# Editing a nanobody against a Flavobacterium glycosyltransferase

The target was a glycosyltransferase family 9 protein from Flavobacterium.

Target sequence: MKILIIQQKRIGDVLTSSILANSLKDYYPNASIDYMCYANCVDVLKENKAISNIIVLEQNVRKNYLSLFKFIFKIRSQKYDVVIDAYSKLETNLITLFSGAKYKISYD

Starting nanobody, numbered sequentially: DVQLQESGGGLVQAGGSLRLSCAASGSIDDMWNVGWWRQAPGKEREFVARIGADGGTDEADSVKGRFTISIDSAENTLALQMNRLKPEDTAVYYCFANYKGQYWGQGTQVTVSS

Predicted structure:
């Protein structure tokens, strides 16, 4: 089972959402968990063993439609089963919507 | 499992330049993040620079304009060009890779004398 968590708020929110990754790994030990966030989260997550891939939403993806489309396609190609969008902005809603995941969960 | 080896560290005078290199056992072009962190004596490991999978780069404010991170796809190496070095850049520099987990090199010492 392949899970994507999307969180891009403040570093404190990233730390809180990383607890979700650890809890999901405890319940589903064979799951692969990827975490999407801004570049500053790499420093927070660099030692979290529950996370397989740290996916940075680069600034040009937010400013350029072609870059956003390429990124959406790249995320879709990862074939996630579950996408959990805890950031819920326009670009992450589009990423979630077009991910092809069977289960898509968004927070407000 | 990704194995990382740093090279190019050494002693240099303030204002000088060094180029660090990191060889990886897996294809760097497939990795989600590659970069450099550093640790000065008595301090926590701190971010220096990274490249993401789509070529996006970020540098710490303290090194912007002085350090340049790059990937040599032909050699499968990550490089850090460090210019206008200052004594506060003295640290052990660690290569980092994120690809199905997080991996670190053993570090290379950079010492900048005044």
């Amino acid at each position: 089972m392949k899970i994507l968590i999307i969180q891009q708020k403040r570093i404190g929110d990233v730390l809180t959402s990383s607890i979700l990754a650890n809890s999901l790994k405890d319940y589903y030990p064979n799951a692969s968990i990827d975490y999407m966030c801004y570049a500053n989260c790499v420093d927070v997550l660099k030692e979290n063993k529950a996370i397989s891939n740290i996916i940075v939403l680069e600034q040009n993806v937010r400013k350029n439609y072609l870059s956003l489309f390429k990124f959406i396609f790249k995320i879709r190609s990862q074939k996630y089963d579950v996408v959990i969008d805890a950031y819920s902005k326009l670009e992450t809603n589009l990423i979630t919507l077009f991910s092809g995941a069977k289960y898509k969960i968004s927070y407000d | 499992d990704v194995q990382l080896q740093e090279s190019g560290g050494g002693l240099v005078q303030a204002g000088g330049s060094l180029r660090l290199s990191c060889a990886a056992s897996g294809s760097i072009d497939d990795m989600w993040n590659v970069g450099w962190w550093r640790q000065a004596p008595g301090k926590e490991r701190e971010f220096v620079a990274r490249i993401g999978a789509d070529g996006g780069t970020d540098e710490a404010d303290s090194v912007k304009g002085r350090f340049t991170i790059s990937i040599d796809s032909a050699e499968n190496t990550l490089a850090l060009q460090m210019n206008r070095l200052k004594p506060e850049d003295t640290a052990v520099y660690y290569c980092f890779a994120n690809y199905k987990g997080q991996y670190w090199g053993q570090g290379t010492q950079v010492t900048v004398s005044s």

All structures and outcomes here were computed, and none was confirmed by experiment.

## Trial 1: W32F and K100I

The starting design served as the reference, the best so far. Its CDR1 residue W32 lay against target N53, I55, K74 and Q78, while CDR3 residue K100 hydrogen-bonded to target N53 through its backbone. The W32F/K100I variant was predicted to lose much affinity, and no reliable complex emerged. The smaller ring may have covered too little surface, but the edits were never separated.

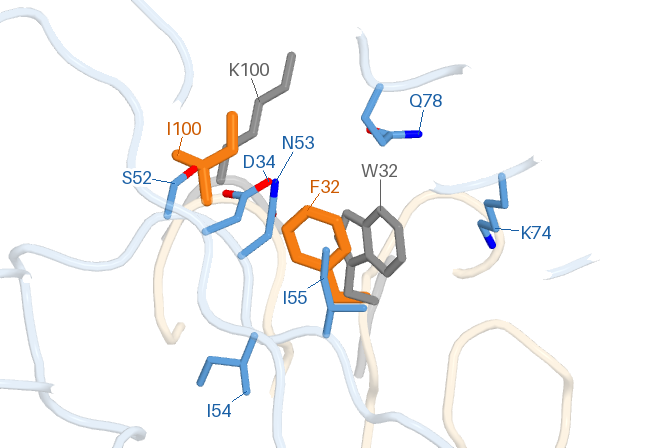
W32F and K100I overlaid on the earlier pose near target N53, I55, K74 and Q78, with old side chains gray, new ones orange and target residues blue. In every panel, a dashed line is a polar contact in that particular model; the text follows the consensus of the predictions, so the two can differ.

## Trial 2: Y99T

Y99, in CDR3, only grazed target S52 and N53. The computed verdict on Y99T was strongly detrimental, with the binder's placement uncertain. Such faint contacts did not explain the loss, though a large ring might support the loop's shape.

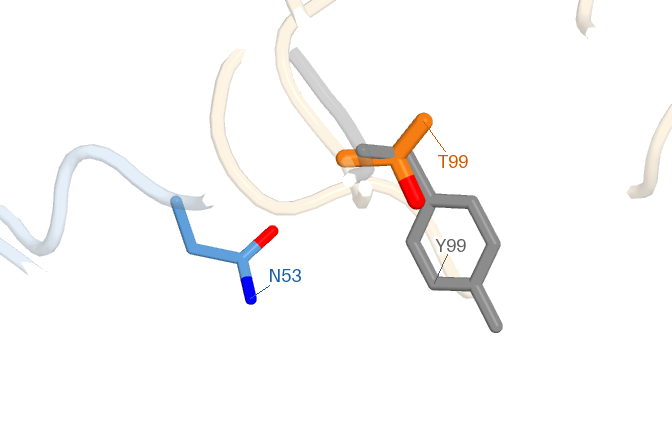
Y99T overlaid on the earlier pose beside target N53.

## Trial 3: N33V

N33, in CDR1, hydrogen-bonded to the backbone of target I54, within a strand. In the model, N33V rendered the binder far less potent and left its position unresolved. Valine has no polar side-chain group, so losing that bond was a plausible cause.

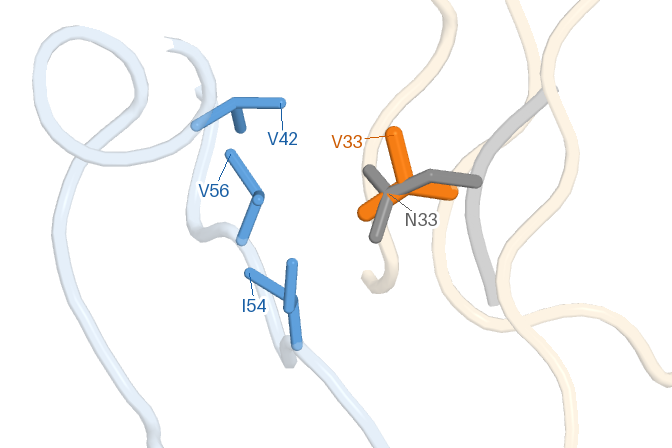
N33V near target V42, I54 and V56.

## Trial 4: R50H and D54E

In CDR2, R50 rested on target A39 and V56 and formed a salt bridge with target E58, while binder D54 sat close to that same negative charge. Predictions placed R50H/D54E far below the reference, without a dependable binding mode. Histidine, shorter and mostly neutral, probably could not maintain the bridge, although D54E may also have contributed.

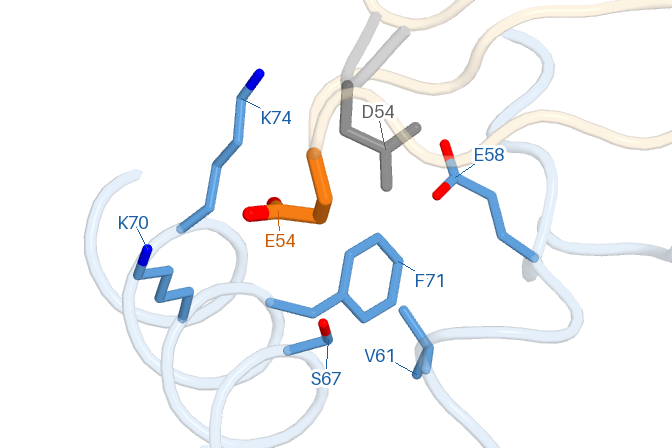
D54E near target E58, V61 and F71.

## Trial 5: F96L and Y99F

In CDR3, F96 leaned on K46 in a target helix, and Y99 brushed target S52 and N53. The F96L/Y99F variant was expected to lose substantial affinity, and its docking was uncertain. Either the flat ring against the lysine or the tyrosine hydroxyl could have mattered.

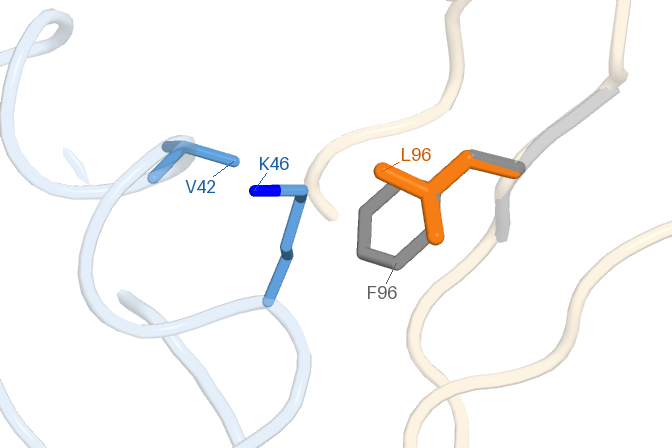
F96L overlaid on the earlier pose near target V42 and K46.

## Trial 6: N33S

Binder N33 used its amide to reach the target I54 backbone. N33S was computed to be highly detrimental and yielded no trustworthy complex. Serine can hydrogen-bond but is shorter, suggesting that this site needed asparagine's reach and geometry as well as polarity.

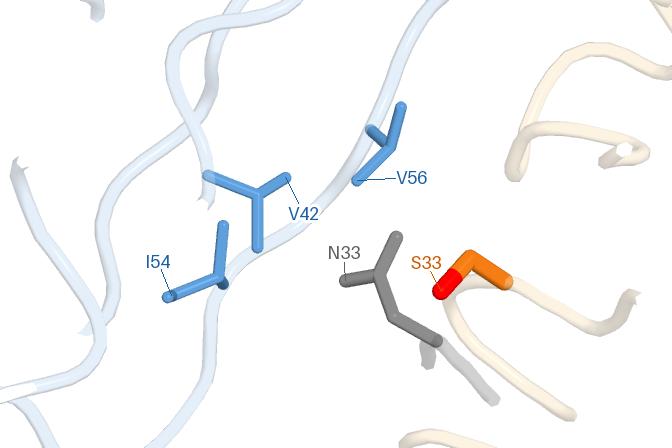
N33S near target V42, I54 and V56.

## Trial 7: Y99H

Binder Y99 lay at the fringe of target S52 and N53. Y99H rendered the binder much less potent in the prediction. Histidine still skimmed target N53, and this small contact change did not account for the drop. A ring alone was apparently insufficient.

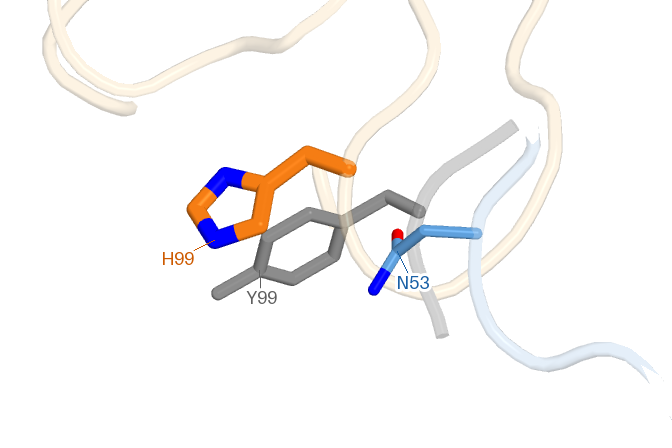
Y99H beside target N53.

## Trial 8: D54R

Binder D54 faced a like charge in target E58. Modelling put D54R well below the reference, with no convincing placement. Charge reversal could have created an attraction, so the contacts left this result unexplained. Arginine's bulk, or its proximity to binder R50, may have interfered.

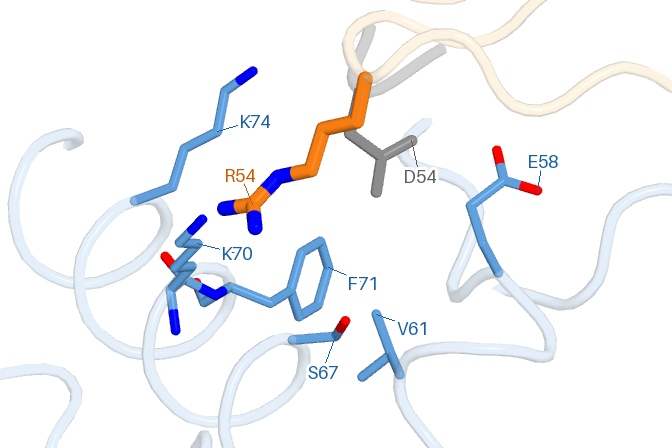
D54R overlaid on the earlier pose near target E58, K70, F71 and K74.

## Trial 9: N33I and F96K

Binder N33 bonded to the target I54 backbone, and binder F96 covered target K46. The N33I/F96K variant was predicted to lose affinity sharply, and no settled complex was found. Isoleucine could not supply the hydrogen bond, and lysine would bring positive charge beside target K46, so either edit could have been responsible.

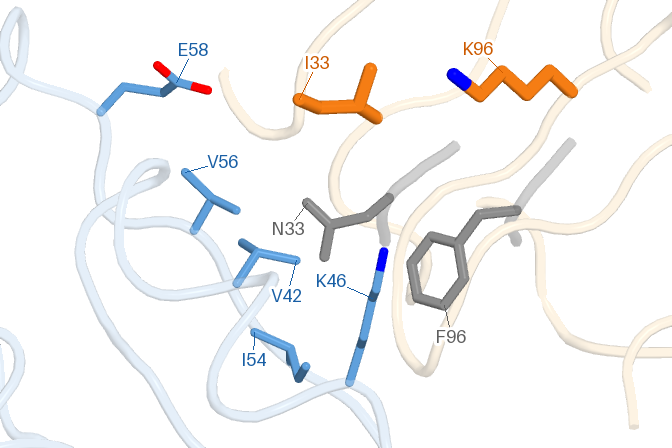
N33I and F96K near target V42, K46 and I54.

## Trial 10: D54Q and F96D

Binder D54 neighbored target E58, while binder F96 pressed on target K46. The computed verdict on D54Q/F96D was detrimental.

Binder Q54 touched target E58 and F71 and made a backbone hydrogen bond to E58, and binder D96 formed a salt bridge with target K46. Binder R50 left target V56, gaining contact with V42, a hydrogen bond to the A39 backbone and a salt bridge with D43. Framework residue W37 lost its packing on target V42 and its hydrogen bond to D43. The new interactions apparently did not repay those disrupted.

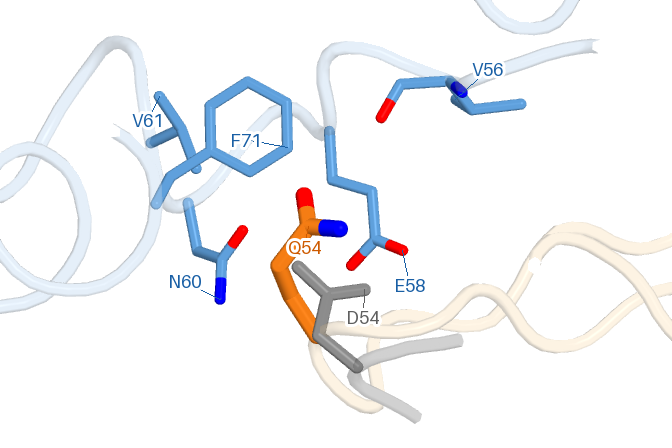
D54Q near target V56, E58 and F71.

## Trial 11: D58N

The binder's D58, in CDR2, sat near the target's E58, a loop residue of like charge. D58N rendered the binder more potent in the model and became the reference. Asparagine made only glancing contact with target A39 and E58, so the gain probably came from removing repulsion while preserving side-chain size.

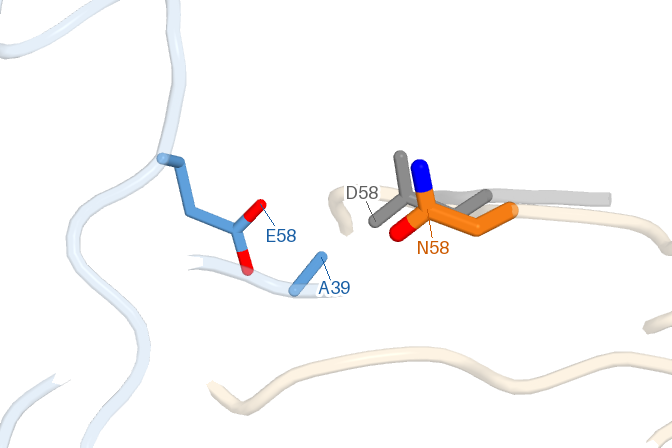
D58N near target A39 and E58.

## Trial 12: N98Y and Q102T

In CDR3, N98 hydrogen-bonded to the backbones of target S52 and I54 and nestled against N53 and I54. Binder Q102 touched target K46 and bonded to the target I51 backbone. Predictions placed N98Y/Q102T far below the reference and could not position it reliably. Bulky tyrosine and short threonine could each have broken these bonds.

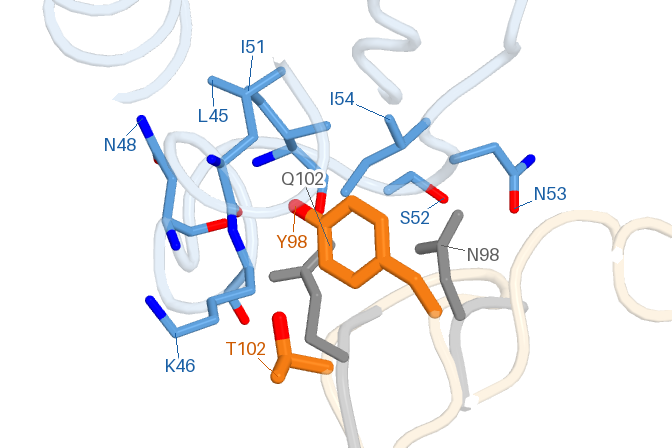
N98Y and Q102T overlaid on the earlier pose near target K46, I51, S52 and I54.

## Trial 13: Y99W and Q102M

Binder Y99 skirted target S52 and N53, while binder Q102 met target K46 and hydrogen-bonded to the I51 backbone. The Y99W/Q102M variant was predicted to gain affinity and became the reference, retaining D58N.

Tryptophan made the same marginal contacts as tyrosine. Methionine gave up the hydrogen bond but fitted against target K46, I51 and I54. Better nonpolar packing was a possible explanation, though neither edit was tried alone.

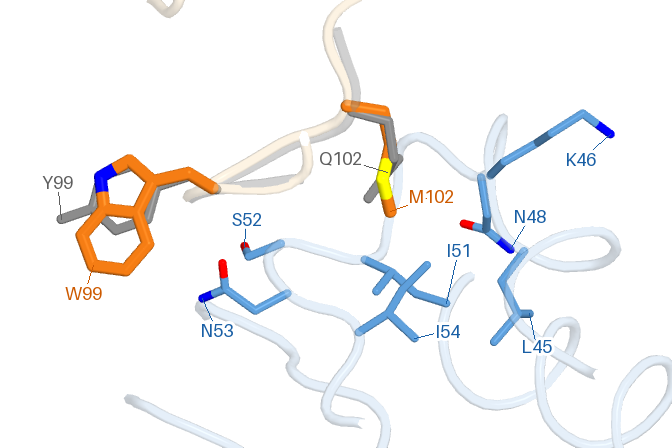
Y99W and Q102M near target K46, I51, N53 and I54.

## Trial 14: M102L

Binder M102 lay against target K46, I51 and I54. The modelled verdict on M102L was detrimental. Leucine lost those contacts and touched target L45 instead, suggesting that its branched shape fitted less well than methionine's flexible chain.

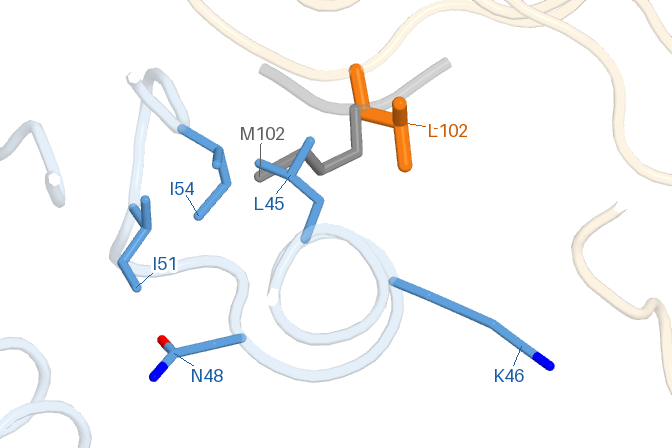
M102L near target L45, K46, I51 and I54.

## Trial 15: G56T

G56, in CDR2, scarcely reached target E58. By prediction, G56T left the binder about as potent as before, and it was not carried forward. Threonine did pack against target E58, but extra contact with this charged side chain seemed to offer little.

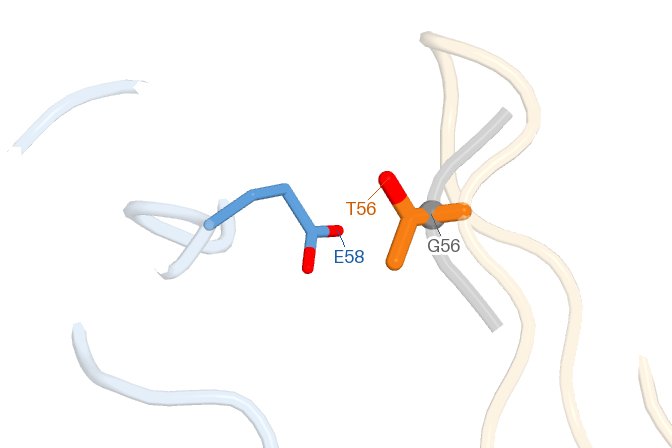
G56T beside target E58.

## Trial 16: R50K and F96Q

Binder R50 touched target V56 and paired with target E58, while binder F96 rested on target K46. Modelling placed R50K/F96Q far below the reference, with its orientation in doubt. Lysine kept the charge but lacked arginine's broad tip, and glutamine lacked the ring. Either loss could have mattered.

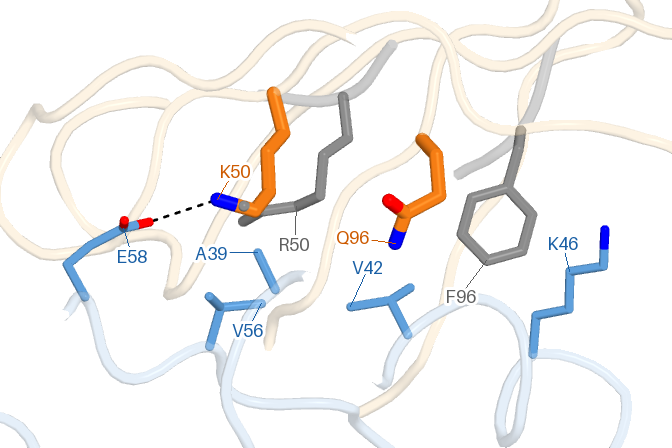
R50K and F96Q near target K46, V56 and E58.

## Trial 17: N33P

Binder N33 still bonded to the target I54 backbone. The N33P variant was expected to lose a great deal of affinity and gave no credible complex. Like the other replacements here, proline lacked the side-chain amide, and it may also have distorted CDR1.

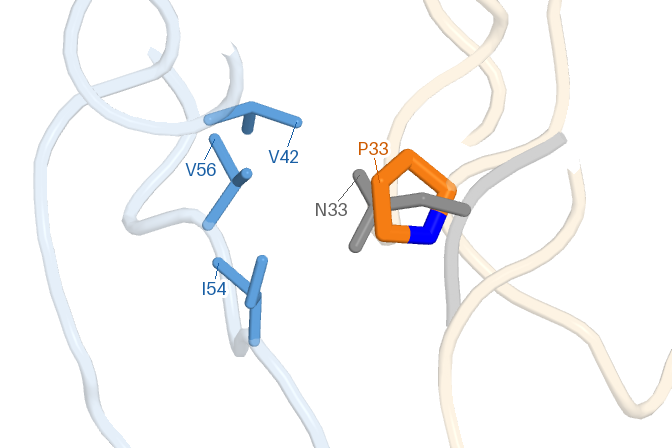
N33P overlaid on the earlier pose near target V42, I54 and V56.

## Trial 18: N98D

Binder N98 bonded to the backbones of target S52 and I54 and contacted N53. The computed verdict on N98D was severely detrimental, leaving the docking uncertain. Aspartate matches asparagine in size, but its side chain cannot donate a hydrogen bond and probably placed negative charge beside backbone oxygens.

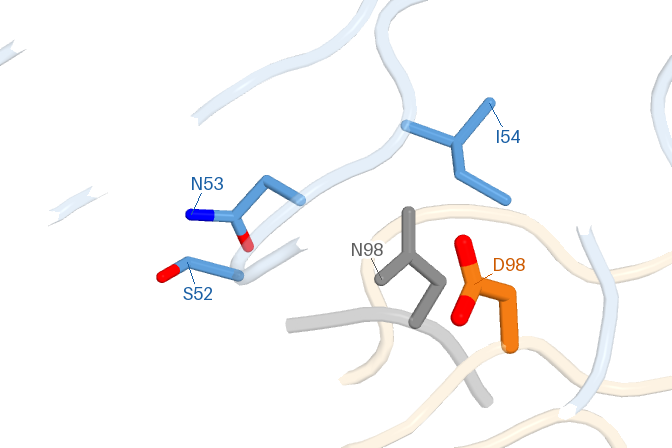
N98D near target S52, N53 and I54.

## The resulting design

The best design carried D58N, Y99W and Q102M. It was predicted to bind far better than the starting nanobody, with a confidently modelled interface.

Final sequence: DVQLQESGGGLVQAGGSLRLSCAASGSIDDMWNVGWWRQAPGKEREFVARIGADGGTNEADSVKGRFTISIDSAENTLALQMNRLKPEDTAVYYCFANWKGMYWGQGTQVTVSS

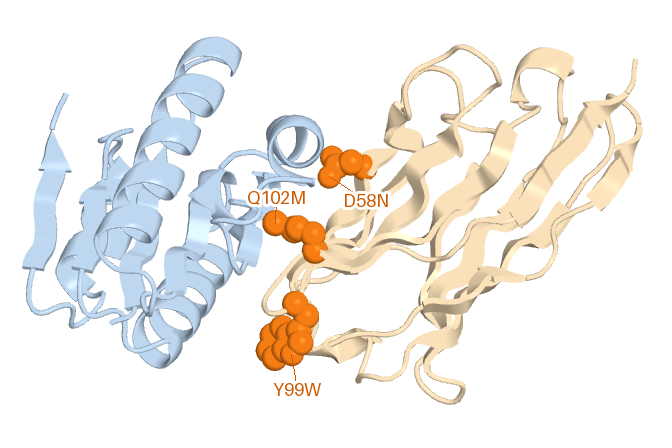
The final complex, with the target pale blue, the binder pale orange and the changed side chains as orange spheres.

## What the predictions favor

The predictions favored asparagines at binder positions 33 and 98, hydrogen-bonding to the target backbone at S52 and I54. Backbone bonds from binder K100 and G101 to target N53 and S52 completed this network.

Around it, the favored binder kept aromatic side chains: W32 on target N53, I55, K74 and Q78, and W37, F96 and W104 around target K46. W37 and W104 were never edited, and W32 and F96 changed only alongside other edits. Flexible, nonpolar methionine suited binder position 102 better than leucine. Position 99 fared best with tyrosine or tryptophan, for reasons its contacts did not reveal.

Near target E58, the models favored keeping the salt bridge from binder R50 and placing neutral asparagine at binder position 58. They argued against replacing N33 or N98, shrinking residue 99, putting arginine at 54, and pursuing new salt bridges at the expense of existing packing.